# Shaping a minibinder for a Pedobacter DUF2147 protein

An arginine stands on a strand of the target, a DUF2147 domain-containing protein from Pedobacter, just beyond a loop rich in leucine and isoleucine. It offers a partner both a charged tip and a long nonpolar stem.

Target sequence: MKYLFFLMLVTTISPSVFSQNKDAILGKWINSSGEAHIEITKRSDKYFGKIVWLKEPKDAKGNVKTDVNNPNAALRSKQILGLEILKDFEFSGDKWTDGKIYDPKSGKTYSCNMSLKSNGDLNMRGYVGISLIGRSETWKKVK

Starting binder, 63 residues: QYYYFHFVFGKPKPPLSVKEQIEQWEKDSGEKISLDEFIKEVKEFDPAAEFFEKDGKLYVKLQ

Here is the predicted structure of the unmutated complex.
């Protein structure tokens, strides 16, 4: 009786969950404004994120939203949906650092670090030059 | 000057004061920095950085 309950409790914890903390950010996140979901994936030991959902995928004319403020005119016809906006993050210590974040609203790219809060939320720190000069936002996991 | 990370059609937010920038950075990093150290680090990065007061709050503008 008592040793069977003990065995069931021990089998509920997977060692693989504790061995690869760097993969905790994989999956879908809703940004602070609630207007997009971003899916974080990993390739070549780096982390990337693309827009996989938009609250409002069409503009006021009924056309699909495109990357109209991109500084490269050849890219302005690309859809916002599917756009890769997080690039080249590396896991270091307990954070994902040295990445870039692209803001299609402004057409600007910023340096970025990501970290997990104790409650499981994702902290996004965008900055110019040094991390001291920046702004932070919280993204939440999409269930 | 905007430090905004609005993915897809968020509105621009006003600039943070130096105090708010330090508070966010300290929360994110788990480190502490004094105002004097903040000014020193920013000016080391951008010697032309301008610190100015508006409505009783300190701000910084990079070149």
């Amino acid at each position: 009786m008592k040793y069977l309950f003990f065995l069931m409790l021990v089998t509920t914890i997977s060692p693989s969950v504790f061995s690869q903390n760097k993969d905790a950010i994989l999956g879908k996140w809703i940004n602070s404004s609630g207007e997009a979901h971003i899916e974080i994936t990993k390739r070549s030991d780096k982390y990337f994120g693309k827009i996989v959902w938009l609250k409002e995928p069409k503009d006021a004319k009924g056309n699909v939203k495109t990357d109209v403020n991109n500084p490269n005119a050849a890219l302005r016809s690309k859809q916002i949906l599917g756009l890769e906006i997080l690039k080249d993050f590396e896991f270091s210590g307990d954070k994902w650092t040295d990445g870039k974040i692209y803001d299609p609203k402004s057409g600007k790219t910023y340096s970025c670090n990501m970290s997990l809060k104790s409650n499981g939320d994702l902290n996004m720190r965008g900055y110019v030059g040094i991390s001291l000069i920046g702004r932070s936002e919280t993204w939440k996991k999409v269930k | 000057q905007y430090y905004y990370f609005h993915f897809v059609f968020g509105k621009p937010k006003p600039p943070l004061s130096v105090k708010e920038q330090i508070e966010q950075w300290e929360k994110d990093s788990g480190e502490k920095i004094s105002l004097d150290e903040f000014i020193k680090e920013v000016k080391e990065f951008d010697p032309a950085a301008e610190f100015f007061e508006k409505d009783g709050k300190l701000y910084v503008k990079l070149q």

The arginine is R135. The binder's N-terminal loop runs past it, while two binder helices meet the target loop spanning V128 to I133. Substitutions always refer to the binder, and the residues they contact belong to the target. All structures and outcomes here are computed predictions, with no experiment behind them.

## Round 1: F5D, P14L, Q21I

F5 rests on target I101, Y110, G126 and R135, P14 makes a backbone hydrogen bond to R135, and Q21 only grazes the site. Predicted affinity decreases sharply, and no reliable pose emerges. A charge in the ring's largely nonpolar seat is one plausible cause.

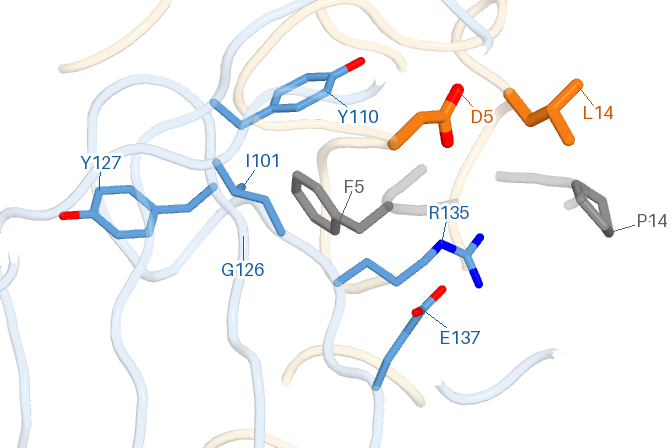
F5D and P14L overlaid on the earlier pose near I101, Y110 and R135, with old side chains gray, new ones orange and target residues blue. Dashes in these pictures mark polar contacts in a single prediction; the text follows the consensus of the predictions, so the two can differ.

## Round 2: Y2L, F5L, K13R

Y2 has no lasting contact, F5 sits as before, and K13 lies against target R135 while pairing with E137. The rank is essentially unchanged, and the starting binder remains the working design. L5 keeps most of the ring's partners, suggesting that aromaticity is dispensable here. R13 lacks the salt bridge.

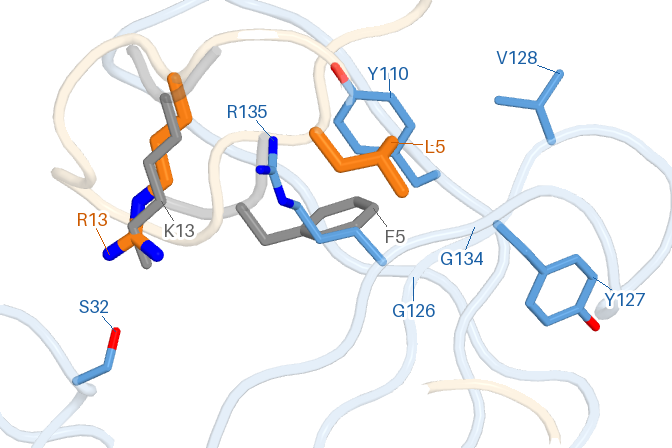
F5L and K13R near Y110, G126 and R135, with the old binder overlaid on the new pose.

## Round 3: G10K, Q21M, V42Y

The G10 backbone bonds to target E35, Q21 is marginal, and V42 touches I133. The variant ranks far lower and has no dependable placement. Losing glycine's flexibility or crowding I133 could each contribute.

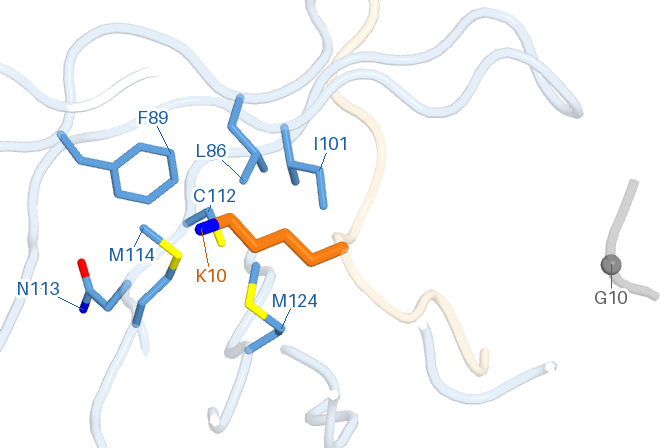
G10K overlaid on the earlier pose, with target I101, C112 and M124.

## Round 4: F5Y, F9W, F38V

These phenylalanines meet the target's Y110 patch, I80 and L132, respectively. Predicted affinity decreases steeply. With no trustworthy pose, the larger rings cannot be judged separately from the smaller valine.

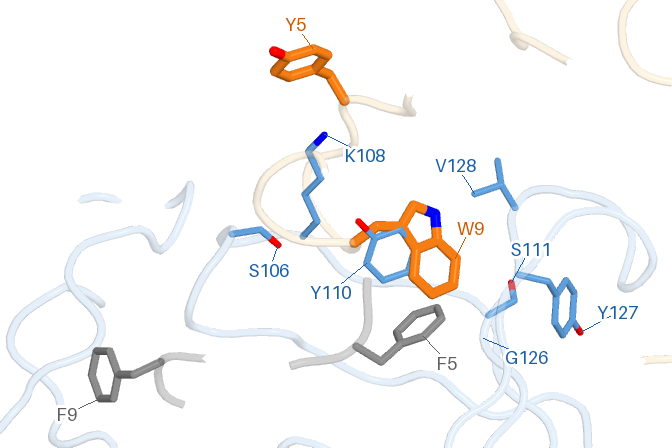
F9W and F5Y overlaid on the earlier pose, with target K108, Y110 and Y127.

## Round 5: F5V, V8P, Q24E

F5 covers the Y110 patch, V8 brushes target E35, I51 and P104, and Q24 hydrogen-bonds to the S136 backbone. Predicted affinity increases, and all three substitutions enter the working design.

V5 fits against Y110, G126 and Y127. P8 nestles among I85, I101 and D103, its backbone bonding to target N31. E24 keeps its hydrogen bond and adds a salt bridge to R125, while binder K13 loses its contacts. Proline may stiffen the loop in a useful shape, though its share of the gain is unknown.

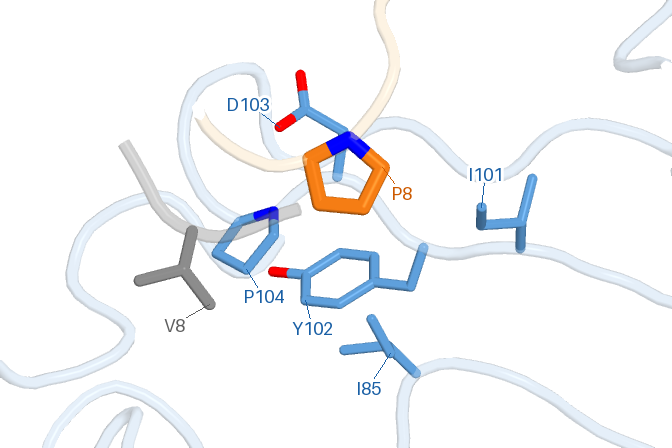
V8P near I85, I101 and D103, with the old binder overlaid on the new pose.

## Round 6: Q21Y

Q21, in the first helix, scarcely reaches target L132, I133 and G134. The variant ranks higher and becomes the working design. Y21 lies against I133 and G134, probably because a broad ring can cover the surface that glycine leaves exposed. The gain comes despite the loss of the E24 salt bridge.

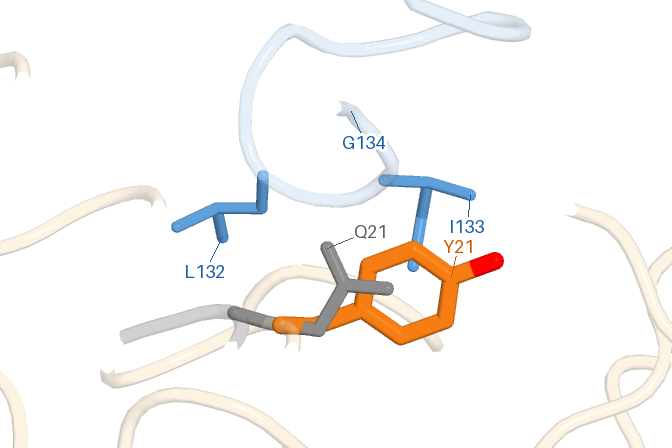
Q21Y beside target L132, I133 and G134.

## Round 7: F7L, F9I, K13R

F7 spans target I101, M124, G126 and R135 through E137. F9 touches E35, A36, I51, L54 and I80, and K13 again leans on R135. A large decrease in predicted affinity follows. L7 retains only S136 and E137, I9 loses L54 and I80, and R13 brings positive charge close to R135. Thinner packing and repulsion may both matter.

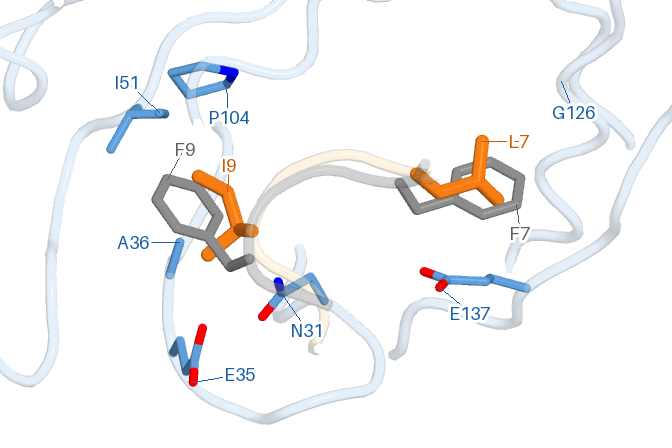
F9I and F7L with target A36, I51, G126 and E137.

## Round 8: P8L, P14A, L16E

P8 occupies the target's I85 and I101 patch, P14 skims R135, and L16 rests against that arginine. This combination ranks much lower, without a credible pose. Removing two prolines may loosen the loop, and the new charge is another suspect.

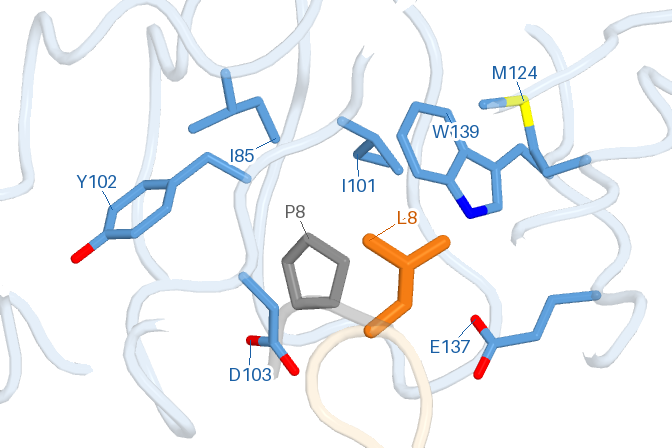
P8L with target I85, I101 and D103.

## Round 9: K13E, W25Y, D28E

K13 touches target R135, W25 covers R125 and L132, and D28 hydrogen-bonds to N123 and S136. Predicted affinity decreases greatly. E13 forms a salt bridge with R135, but Y25 loses R125 and E28 loses the S136 hydrogen bond. The first helix may depend on tryptophan's breadth and aspartate's short reach.

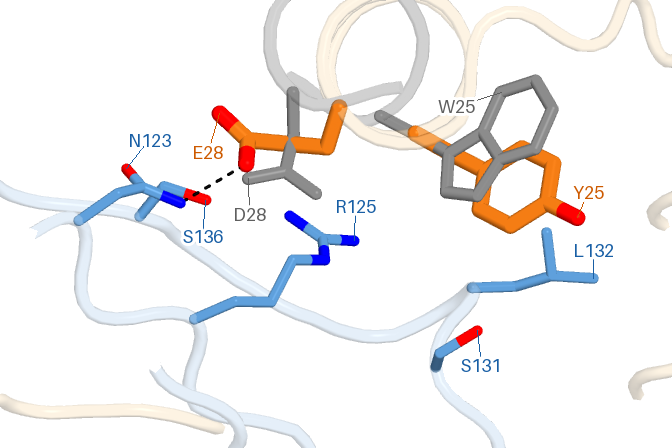
D28E and W25Y with target N123, R125, L132 and S136.

## Round 10: Y3F, F7A, E24K

Y3 touches target V128, F7 makes its broad contact, and E24 bonds to the S136 backbone. The design ranks far lower, its placement uncertain. Alanine presumably leaves the ring's space empty, and lysine could be repelled by target R125.

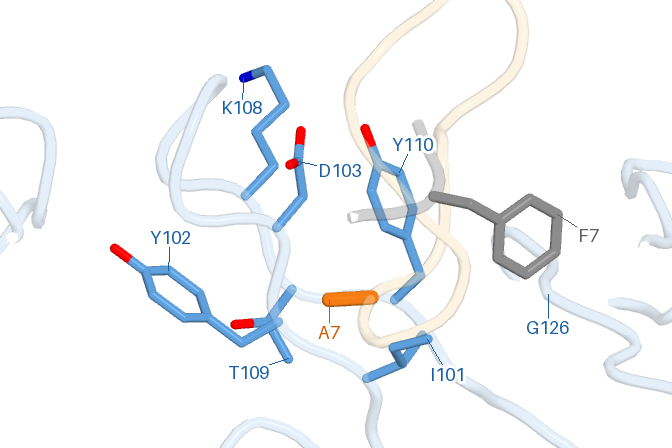
F7A overlaid on the earlier pose, with target I101, Y110 and G126.

## Round 11: Y3E, P8Q, F38L

Y3, P8 and F38 all meet nonpolar target residues: V128, I85 with I101, and L132 with I133. Predicted affinity decreases markedly, and no convincing pose is found. Polar replacements probably suit the first two surfaces poorly.

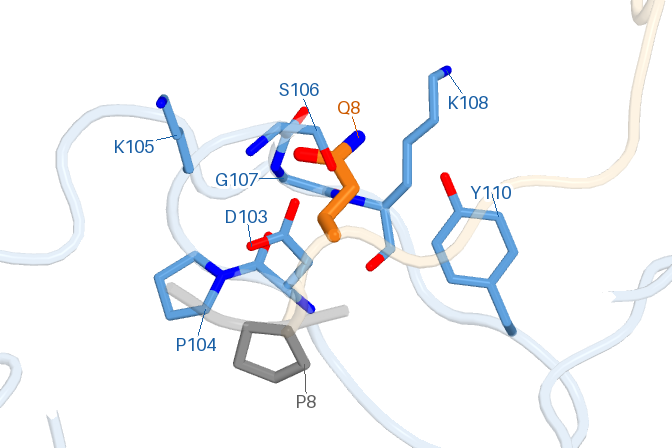
P8Q overlaid on the earlier pose, with target D103, P104 and K105.

## Round 12: P8V, F38M, F45Y

P8 and F38 sit as before, and F45 lies on target G129 and I130. The variant ranks lower. V8 keeps I85 but loses I101, M38 loses I133, and Y45 preserves both partners. New hydrogen bonds elsewhere apparently cannot offset the lost packing.

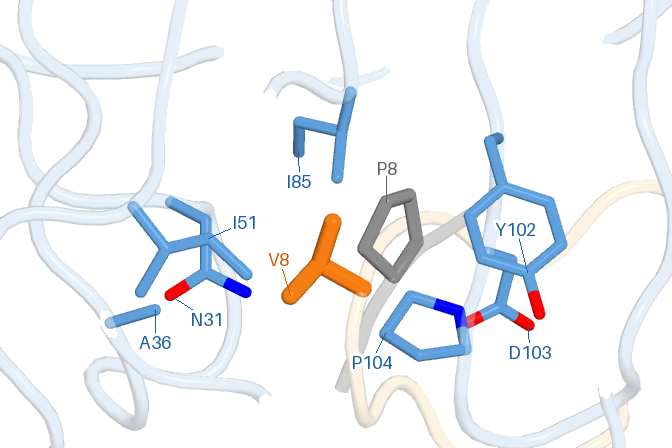
P8V with target N31, I85 and D103.

## Round 13: V5F, L16M, Y21Q

V5 touches the target's Y110 patch and bonds through its backbone to R135. L16 rests on R135, and Y21 on I133 and G134. Predicted affinity decreases. F5 lacks the backbone bond, M16 keeps its partner, and Q21 makes only glancing contact. Undoing the gain of round 6 likely explains at least part of this.

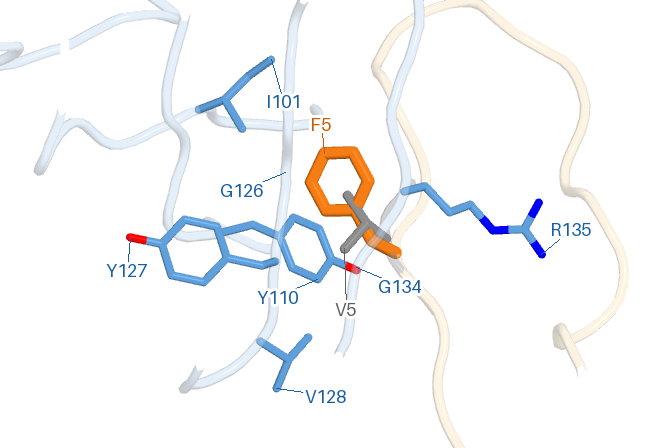
V5F with target I101, Y110, G126 and R135.

## Round 14: F9L, D36E, F45Y

F9 reaches toward target I51, L54 and I80, with a backbone bond to S33. Binder D36 has no regular partner, and F45 covers G129 and I130. The variant ranks higher, so the working design takes all three substitutions.

L9 packs against I51, P104 and K105 and adds a backbone bond to D103. Binder Y4 now meets V128, I133 and the R135 backbone, while Y3 and K13 lose contact. Since E36 and Y45 gain no partners, a reseated loop is the likeliest explanation.

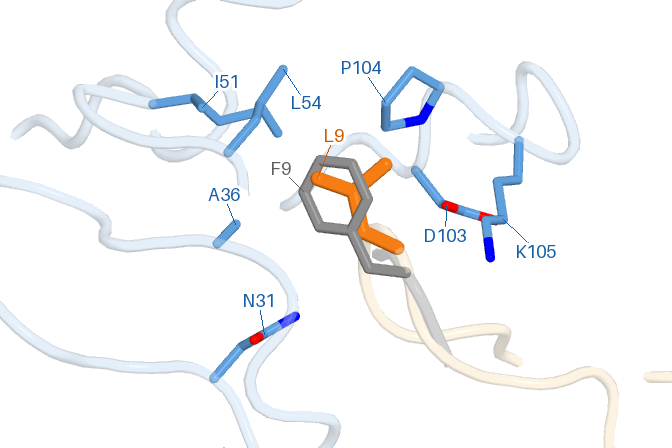
F9L with target I51, D103, P104 and K105.

## Round 15: P8V, K13D, E36D

P8 touches target I85 and I101, K13 barely reaches R135, and binder E36 has no stable contact. Here predicted affinity decreases. D13 pairs with R135, but V8 again misses I101 and binder Y4 disengages, losses that seem to outweigh the salt bridge.

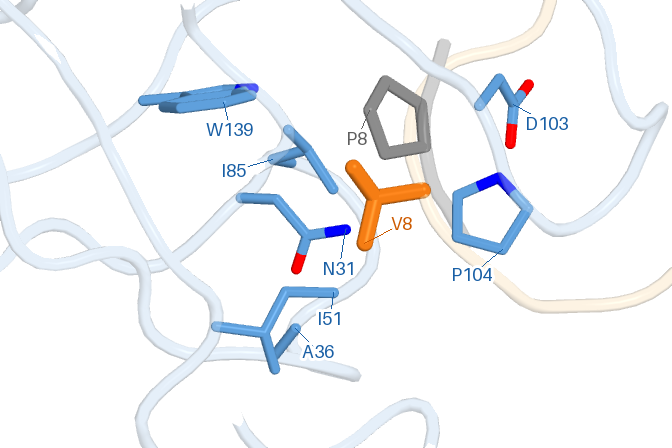
P8V with target N31, I51, I85 and D103.

## Round 16: L16E

L16 lies against target R135. With this single substitution, the design ranks far lower. E16 still touches the arginine and forms a salt bridge, yet binder Y4 loses its contacts. The ion pair may not repay the cost of stripping water from the charges, and it may displace the loop.

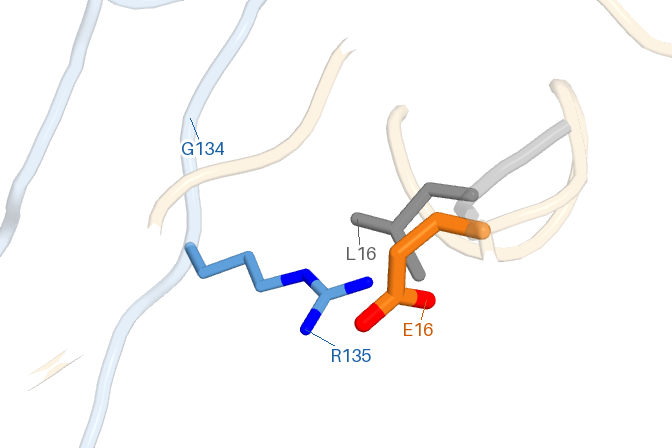
L16E beside target G134 and R135.

## Round 17: P8E, E24V, Y45A

P8 sits on target I85 and I101, E24 bonds to S136, and Y45 covers G129 and I130. Predicted affinity decreases sharply, leaving no reliable pose. Each substitution plausibly removes a useful contact, and E8 may put charge on a nonpolar patch.

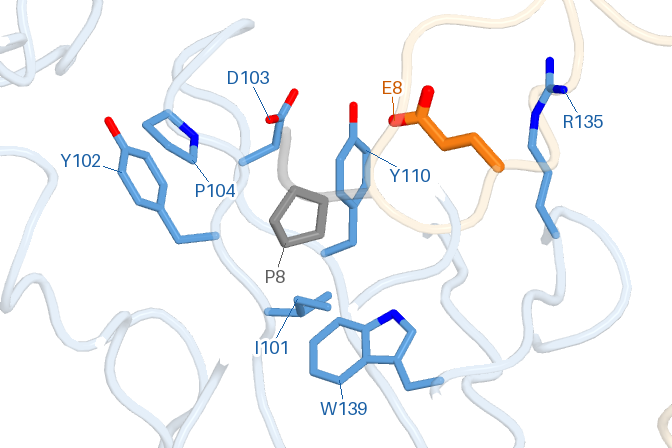
P8E overlaid on the earlier pose, with target I101, D103 and P104.

## What the target asks of a binder

The best design is that of round 14, carrying F5V, V8P, F9L, Q21Y, Q24E, D36E and F45Y. It ranks far higher than the start, with a confidently predicted interface.

Final sequence: QYYYVHFPLGKPKPPLSVKEYIEEWEKDSGEKISLEEFIKEVKEYDPAAEFFEKDGKLYVKLQ

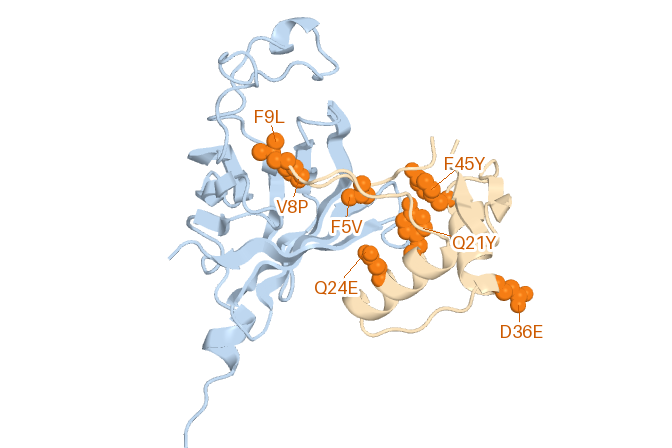
The final complex, target pale blue and binder pale orange, with side chains that differ from the start as orange spheres.

The predictions favor a binder loop that combines backbone hydrogen bonds with close nonpolar fit: compact V5 at target Y110, aromatic F7 across I101 and M124, P8 at I85, and L9 at I51 and P104. Binder Y4 and L16 engage the backbone and side chain of R135.

Around the target's G129 to G134 stretch, they favor large nonpolar surfaces from binder Y21, W25, F38 and Y45, supported by I33, V42 and L62. Binder E24 and D28 supply hydrogen bonds to S136, with D28 also reaching N123.

They disfavor replacing P8, shrinking F7, W25 or F38, and adding acids merely to pair with R135: such salt bridges from binder positions 13 and 16 appear only in lower-ranking designs. Only Q21Y and L16E are tested alone, so the other preferences remain inferences from combined substitutions.